# Reshaping a minibinder against a cyclovirus Rep endonuclease domain

Target sequence: NSTVRRFCFTWNNYTELNYALCQEFIKKYCKYGIVGKELAPTTNTPHLQGFCNLQKPMRFSTIKKRLDNGIHIEKSMGSDTQNQTYCSKSGEFFEAGDP

Starting binder sequence: QGYGESEEEKKEEKLANKVLEKNPEIKKIYEFWEDSDDGEEDIEELIELMKVLIENGLYDMALDIMETIVENLQ

Predicted starting complex, target first:
């Protein structure tokens, strides 16, 4: 299936504008979403770690167009609560909606 | 965490792009559906969109549209 309702994403070497864009995407398109600021454990590369449970299924190409062509997207296998825990682990994150 | 896009999903995405680019009125309906809130969609337009998706073998996308139609009837 080329569409997805629930996905995780990673956005390496983000800017604050990228973080704000994720927040706006979550507010507009998600039933629940969260994006956290993290550092990769081996490389110390800053990245955003996010999860979206969309109001409507969305094509991967649409997600990349609305966020960035360079993000890594995966279909999510976990619950909203599991992803909430995973994406909030650094303590610096934005979330909206009801898990 | 999850899994990435399969080769089958990549093929389906290419087919979807081809179908939508070939059918500008259908593409317009699909893109509106992607941005709209529940109840803003025209059910007759969604039915036409679903028919074109089915005719072209895009069954999972057609099921996504059908869910909206069912919700709008309630």
């Amino acid at each position: 299936n080329s569409t997805v309702r629930r996905f995780c994403f990673t956005w390496n070497n983000y800017t604050e504008l990228n973080y704000a864009l994720c927040q706006e995407f979550i507010k507009k398109y998600c039933k629940y979403g969260i994006v956290g600021k993290e550092l990769a454990p081996t490389t110390n590369t800053p990245h955003l770690q996010g999860f979206c449970n969309l109001q409507k299924p969305m094509r991967f190409s649409t997600i990349k167009k609305r966020l960035d062509n360079g993000i890594h997207i995966e279909k999510s296998m976990g619950s909203d609560t599991q992803n909430q825990t995973y994406c909030s682990k650094s303590g610096e994150f934005f979330e909206a909606g009801d898990p | 965490q999850g899994y990435g896009e399969s080769e089958e999903e990549k093929k389906e995405e290419k087919l979807a792009n081809k179908v939508l680019e070939k059918n500008p009125e259908i593409k317009k309906i699909y893109e509106f559906w992607e941005d709209s809130d529940d109840g803003e969609e025209d059910i007759e337009e969604l039915i036409e969109l679903m028919k074109v998706l089915i005719e072209n073998g895009l069954y999972d996308m057609a099921l996504d549209i059908m869910e909206t139609i069912v919700e709008n009837l309630q």

The target was the endonuclease domain of the replication-associated protein (Rep) of Human associated cyclovirus 1. The site included its N-terminus, Lys28 and Tyr29, the stretch from Gln55 to Arg66, and a strand around Lys75, making a surface rich in positive charge. The binder, a helical protein of 74 residues, met it with helices 1, 2 and 4, an N-terminal tail and the loop after helix 2.

All structures and outcomes described here were computed, and none was measured in an experiment. Each round began from the current lead, initially the starting design.

## Round 1: Gly2Asn + Asn17Asp + Asp35Glu

Gly2Asn + Asn17Asp + Asp35Glu ranked about level with the start and was not kept. In helix 1, Asp17 turned a hydrogen bond with target Arg59 into a salt bridge. In helix 2, the longer Glu35 retained target Tyr29 and Arg66 and also reached target Lys28, while the tail's Asn2 bonded to the backbone of target Met77. Binder Glu12 lost some packing, perhaps offsetting these gains.

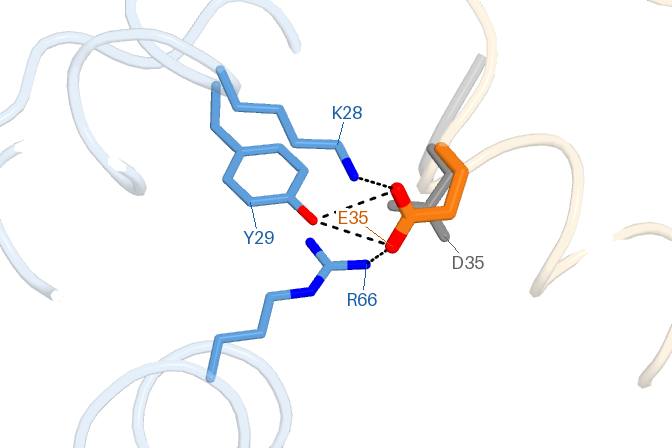
Asp35Glu, with the old side chain in gray, the new one in orange, and target Lys28, Tyr29 and Arg66 in blue. These views use one predicted model apiece and draw its polar contacts as dashes; the text counts only contacts that most of the models share.

## Round 2: Glu12Tyr + Glu13Asp + Asp35Glu

The calculation slightly disfavored Glu12Tyr + Glu13Asp + Asp35Glu, so the start remained the lead. In helix 1, Tyr12 lay against target Asn1 and Ser2 without glutamate's hydrogen bonds to their backbone, and Asp13 kept the bridge to target Arg59. Glu35 again reached target Lys28, but binder Glu34 lost its hydrogen bond to target Thr62. The lost bonds may have narrowly outweighed the new ones.

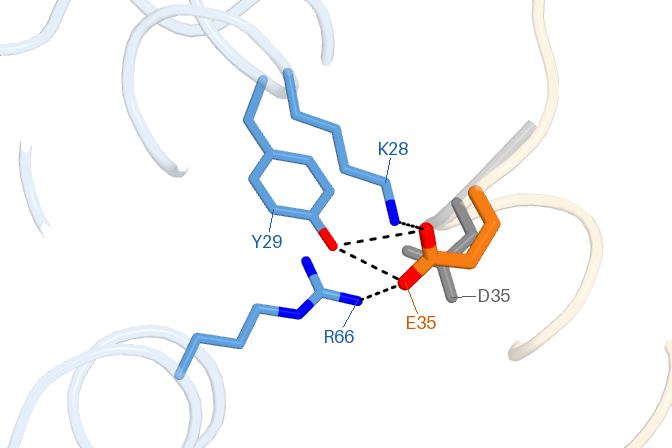
Asp35Glu beside target Lys28, Tyr29 and Arg66.

## Round 3: Glu12Tyr + Asn17Asp + Asp37Met

Glu12Tyr + Asn17Asp + Asp37Met ranked higher and became the current lead. Loop residue Asp37 had only grazed the target, whereas methionine's flexible, nonpolar chain settled against target Lys28, Tyr29, Gln55 and Lys56. Tyr12 touched target Ser2, and Asp17 paired with target Arg59. Those two changes had already appeared in designs that made no gain, which suggested Met37 as a contributor without isolating it.

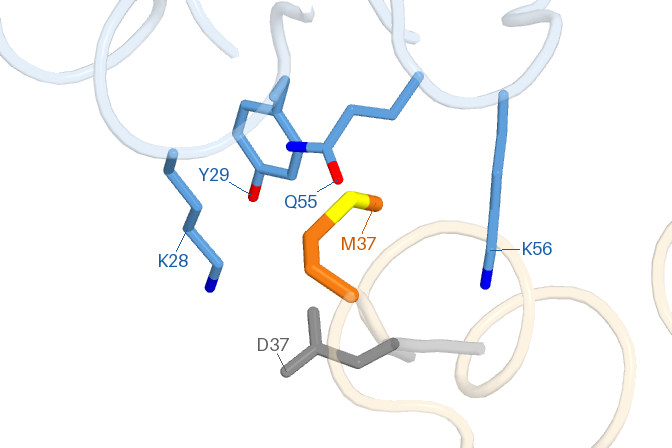
Asp37Met with target Lys28, Tyr29, Gln55 and Lys56.

## Round 4: Glu9Asp + Glu13Asp + Leu63Glu

Glu9Asp + Glu13Asp + Leu63Glu was superior by the score, and all three changes were carried forward. The shortened helix 1 acids kept their salt bridges, Asp9 to target Lys75 and Asp13 to target Arg59. They also added backbone-mediated hydrogen bonds with target Asn1 and Arg59, and binder Asp60 gained bonds to target Ser2. Shorter acids may have allowed a closer fit, although position 63 in helix 4, without lasting target contact before or after, could have helped through its new charge.

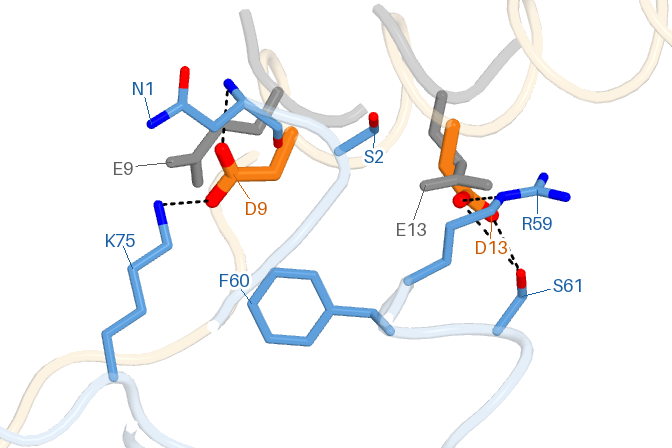
Glu13Asp and Glu9Asp among target Asn1, Ser2, Arg59, Phe60, Ser61 and Lys75.

## Round 5: Tyr3Trp + Tyr12Thr + Tyr30Asp

By the model, Tyr3Trp + Tyr12Thr + Tyr30Asp was less likely to bind, and it was dropped. In the tail, Trp3 preserved a backbone bond with target Lys75 but lost tyrosine's packing against target Lys75 and Met77. Thr12 no longer rested on target Asn1, and Asp30 in helix 2 lost target Arg59 despite their opposite charges. Reduced packing was a plausible common cause.

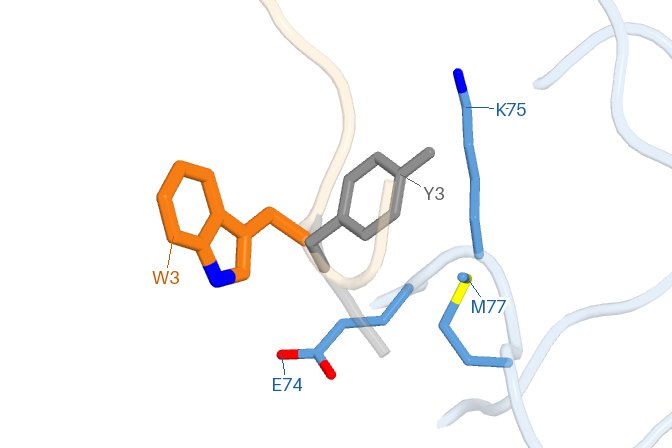
Tyr3Trp near target Glu74, Lys75 and Met77.

## Round 6: Lys28Glu + Asp35Glu + Val70Ile

Lys28Glu + Asp35Glu + Val70Ile roughly tied with the current lead, which stayed. Binder Asp35 by now already engaged target Lys28, Tyr29 and Arg66, so glutamate's extra length brought no new partner. The binder's own positions 28 (helix 2) and 70 (helix 4) made no sustained contact in either form.

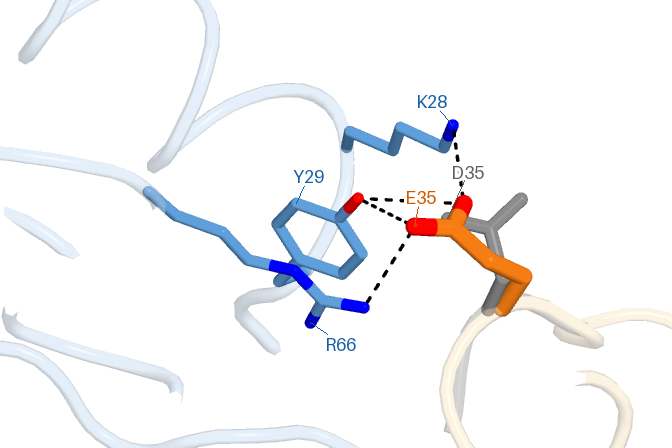
Asp35Glu facing target Lys28, Tyr29 and Arg66.

## Round 7: Gly2Asn + Tyr3Leu + Asp35Gln

The calculation had no clear preference for Gly2Asn + Tyr3Leu + Asp35Gln, and the lead was unchanged. Leu3 preserved tyrosine's backbone bond and packing along the target strand, while Asn2 found no stable partner. Neutral Gln35 gave up the salt bridges to target Lys28 and Arg66 and the bond to target Tyr29. The contacts did not explain why this carried no net cost.

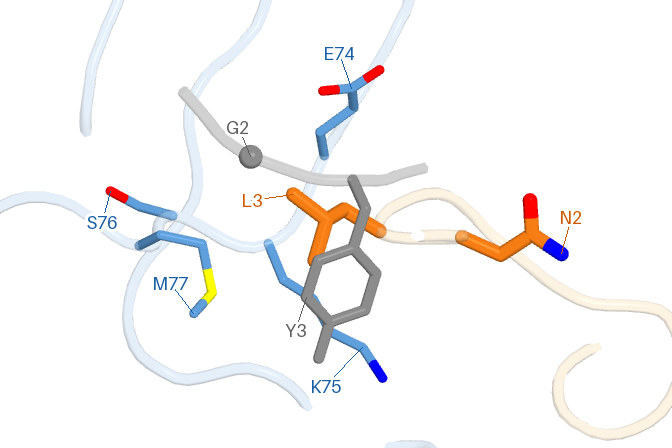
Tyr3Leu and Gly2Asn along target Glu74, Lys75, Ser76 and Met77.

## Round 8: Gln1Val + Met37Arg + Thr68Trp

Gln1Val + Met37Arg + Thr68Trp ranked lower and was set aside. Val1 kept the tail's backbone bond with target Met77, and Trp68 in helix 4 gained contact with target Lys56. Arg37 exchanged methionine's packing against target Tyr29 and Gln55 for a bond to the backbone of target Lys28. A positive charge among these lysines was probably a poor match.

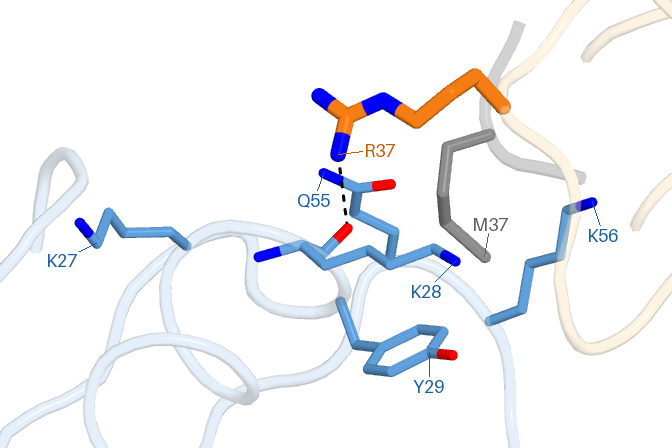
Met37Arg with target Lys27, Lys28, Tyr29, Gln55 and Lys56.

## Round 9: Gly4Tyr + Ile47Val + Thr68Ser

Gly4Tyr + Ile47Val + Thr68Ser was inferior by the score and was not retained. Tyr4 reached target His72 and Glu74, but binder Gln1 and Tyr3 lost their hold on target Met77, and binder Asp9 lost its salt bridge. Replacing flexible glycine may have disturbed the tail. Val47 in helix 3 stayed off the interface, and Ser68 remained at its edge.

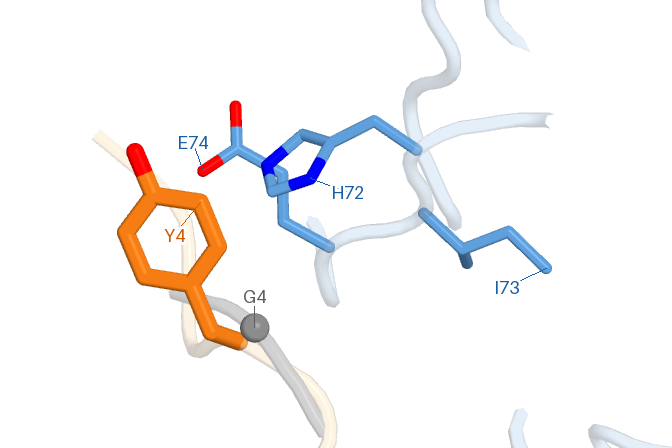
Gly4Tyr beside target His72, Ile73 and Glu74.

## Round 10: Ser36Asn

The calculation favored Ser36Asn, making it the current lead. Both loop residues made the same backbone hydrogen bond to target Lys56. The difference appeared at binder Glu34, which gained contact with target Met58 and a bond to the backbone of target Arg59. This lone change earned the credit, apparently acting indirectly by adjusting the end of helix 2.

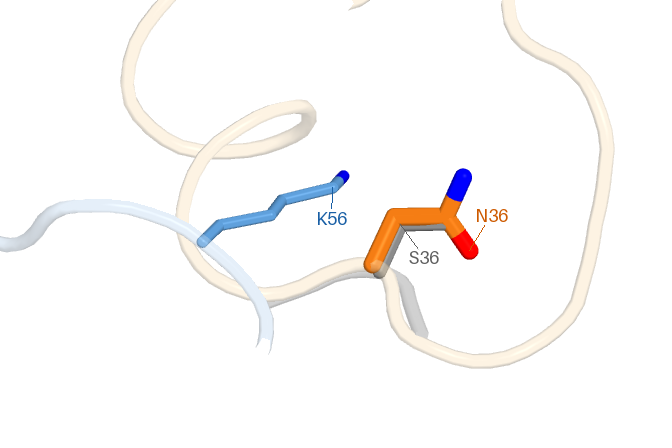
Ser36Asn next to target Lys56.

## Round 11: Tyr3Thr + Ala16Asp + Asp35Leu

Tyr3Thr + Ala16Asp + Asp35Leu ranked far lower and was discarded. Thr3 lost target Lys75 and Met77, and the binder shifted on the target. Leu35 touched target Tyr29 and Arg66 but could not reproduce aspartate's polar bonds, while Asp16 in helix 1 gained a bond to target Ser2. Since round 7 had tolerated a neutral residue 35, the displaced tail or leucine's nonpolar character seemed likelier causes than lost charge alone.

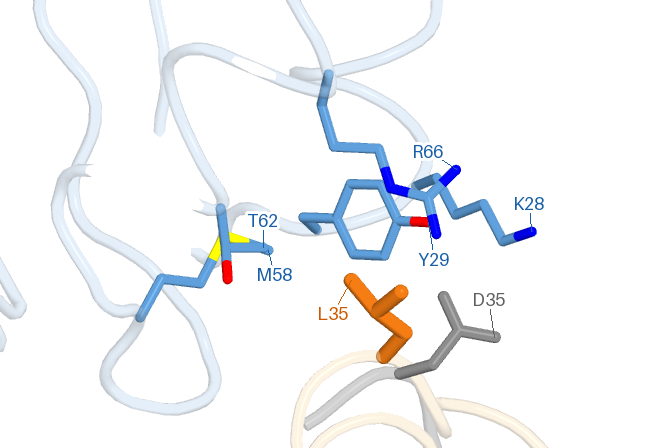
Asp35Leu among target Lys28, Tyr29, Met58, Thr62 and Arg66.

## Round 12: Gly2Asn + Met37Asp + Glu41Ala

Gly2Asn + Met37Asp + Glu41Ala was strongly disfavored by the calculation, leaving the lead in place. Asn2 added bonds to target Glu74 and Met77. However, Asp37 surrendered the packing against target Tyr29, Gln55 and Lys56, and Ala41 removed a salt bridge to that lysine. Binder Asp38 took over the bridge, but this apparently could not make up for the loop's losses.

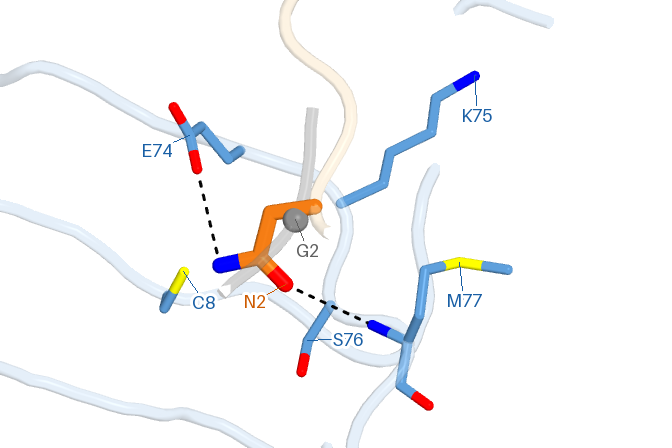
Gly2Asn with target Cys8, Glu74, Lys75, Ser76 and Met77.

## Round 13: Asp17Gln + Asp35Phe + Asp64Ser

The model rated Asp17Gln + Asp35Phe + Asp64Ser far less likely to bind, and it was not kept. Gln17 lost the bridge to target Arg59, Phe35 traded bridges to target Lys28 and Arg66 for packing, and Ser64 in helix 4 lost a hydrogen bond to target Thr3. Removing three acids opposite a basic surface probably hurt, though their shares could not be separated.

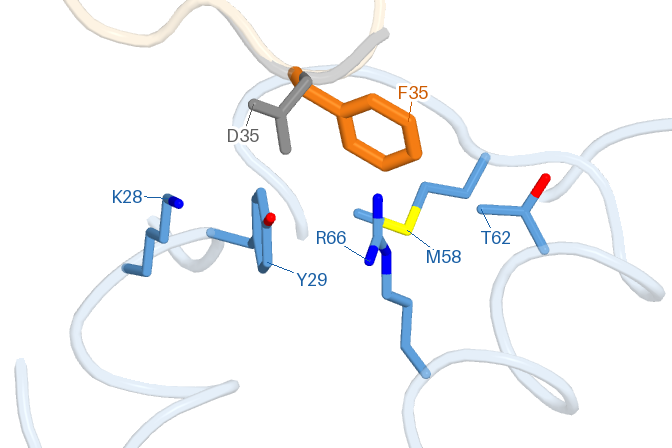
Asp35Phe among target Lys28, Tyr29, Met58, Thr62 and Arg66.

## Round 14: Val70Ile

Val70Ile left the ranking essentially unchanged and was not adopted. Neither side chain engaged the target consistently. Some tail contacts rearranged, and binder Glu67 lost its bridge to target Arg5, without an evident net penalty.

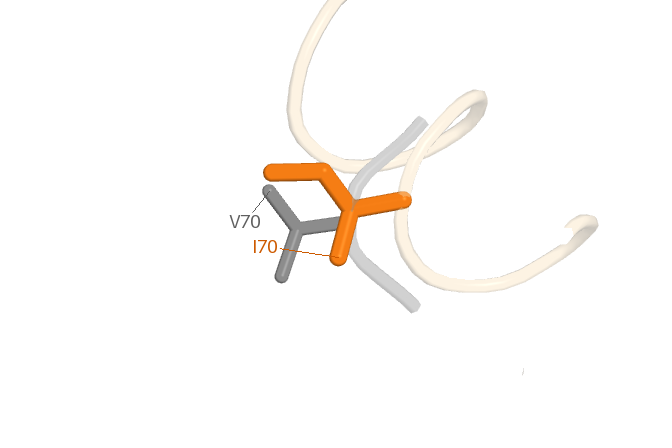
Val70Ile, with no target residue close enough to draw.

## Round 15: Gly4Tyr + Met37Ile + Glu41Asp

Gly4Tyr + Met37Ile + Glu41Asp ranked below the current lead and was dropped. Tyr4 bonded to target Glu74, while binder Gln1 again lost target Met77. Branched Ile37 kept target Tyr29 but not Gln55 or Lys56, and the shorter Asp41 no longer paired with that lysine. Reach, as well as chemical type, seemed to matter in this loop.

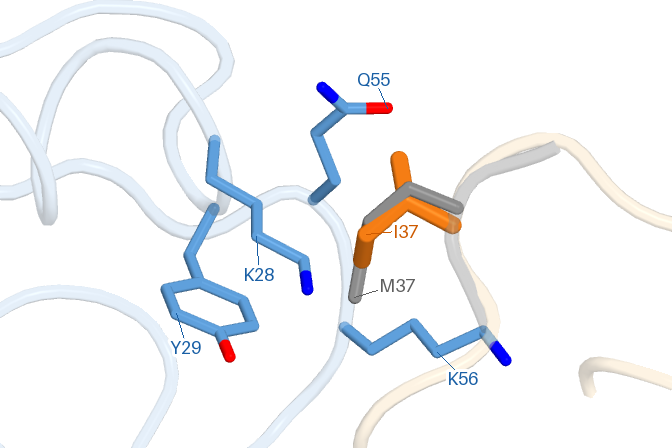
Met37Ile with target Lys28, Tyr29, Gln55 and Lys56.

## Round 16: Asp13Gln

By the score, Asp13Gln was inferior, so the lead held. Glutamine kept the hydrogen bond to target Ser61 but lost both the salt bridge and the backbone bond to target Arg59. Glutamate and aspartate had each formed that bridge, so this single change pointed to the value of negative charge here.

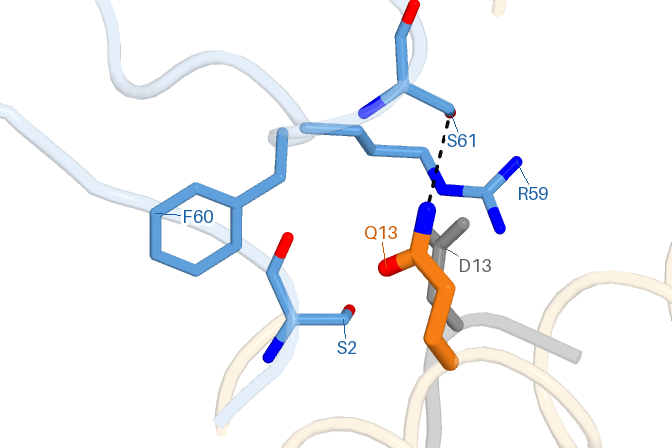
Asp13Gln near target Ser2, Arg59, Phe60 and Ser61.

## Round 17: Asp64Tyr

Asp64Tyr was heavily disfavored by the calculation and was not carried forward. Tyrosine still lay against target Pro57 but, like serine earlier, lost the hydrogen bond to target Thr3. Binder Asp60 also lost a bond to target Ser2. A compact acid appeared to suit this polar spot by the target's N-terminus much better than a bulky ring.

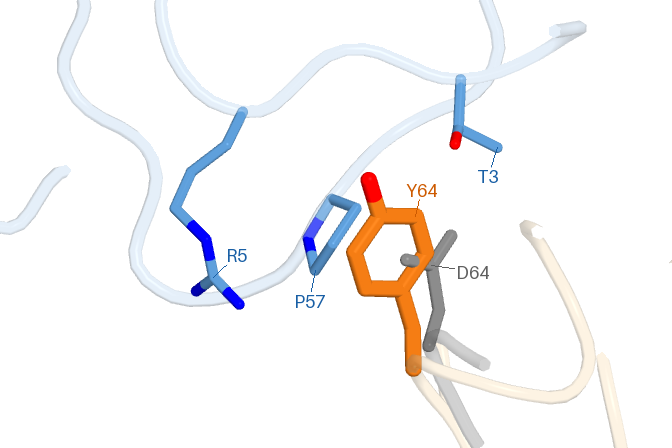
Asp64Tyr beside target Thr3, Arg5 and Pro57.

## The final design

The best design came from round 10 and ranked far higher than the start, with a confidently predicted interface. It carried Glu9Asp + Glu12Tyr + Glu13Asp + Asn17Asp + Ser36Asn + Asp37Met + Leu63Glu.

Final binder sequence: QGYGESEEDKKYDKLADKVLEKNPEIKKIYEFWEDNMDGEEDIEELIELMKVLIENGLYDMAEDIMETIVENLQ

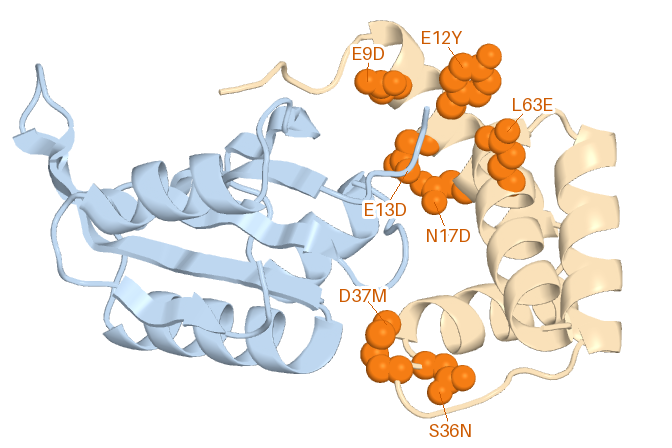
The final complex, with the target in pale blue, the binder in pale orange and side chains that differ from the start as orange spheres.

## What this target wants from a binder

The predictions favored well-placed acids. Single changes gave the clearest support to binder Asp13, facing target Arg59 and Ser61, and binder Asp64, facing target Thr3. Combined changes gave weaker support to binder Asp9, Asp17 and Glu41, paired respectively with target Lys75, Arg59 and Lys56. Binder position 35 accepted aspartate, glutamate or, in one combination, glutamine.

Around these charges, the predictions favored binder side chains that supplied packing: tyrosine or leucine at 3 along the target strand, tyrosines at 12 and 30, and a long, uncharged methionine at 37. Asparagine at 36 helped, probably by positioning its neighbors.

The calculations argued against neutralizing binder position 13 or putting a bulky ring at 64. With less certainty, because the changes came in groups, they also disfavored tryptophan or threonine at 3, tyrosine at 4, hydrophobic residues at 35, charged or branched residues at 37, and a shorter side chain at 41.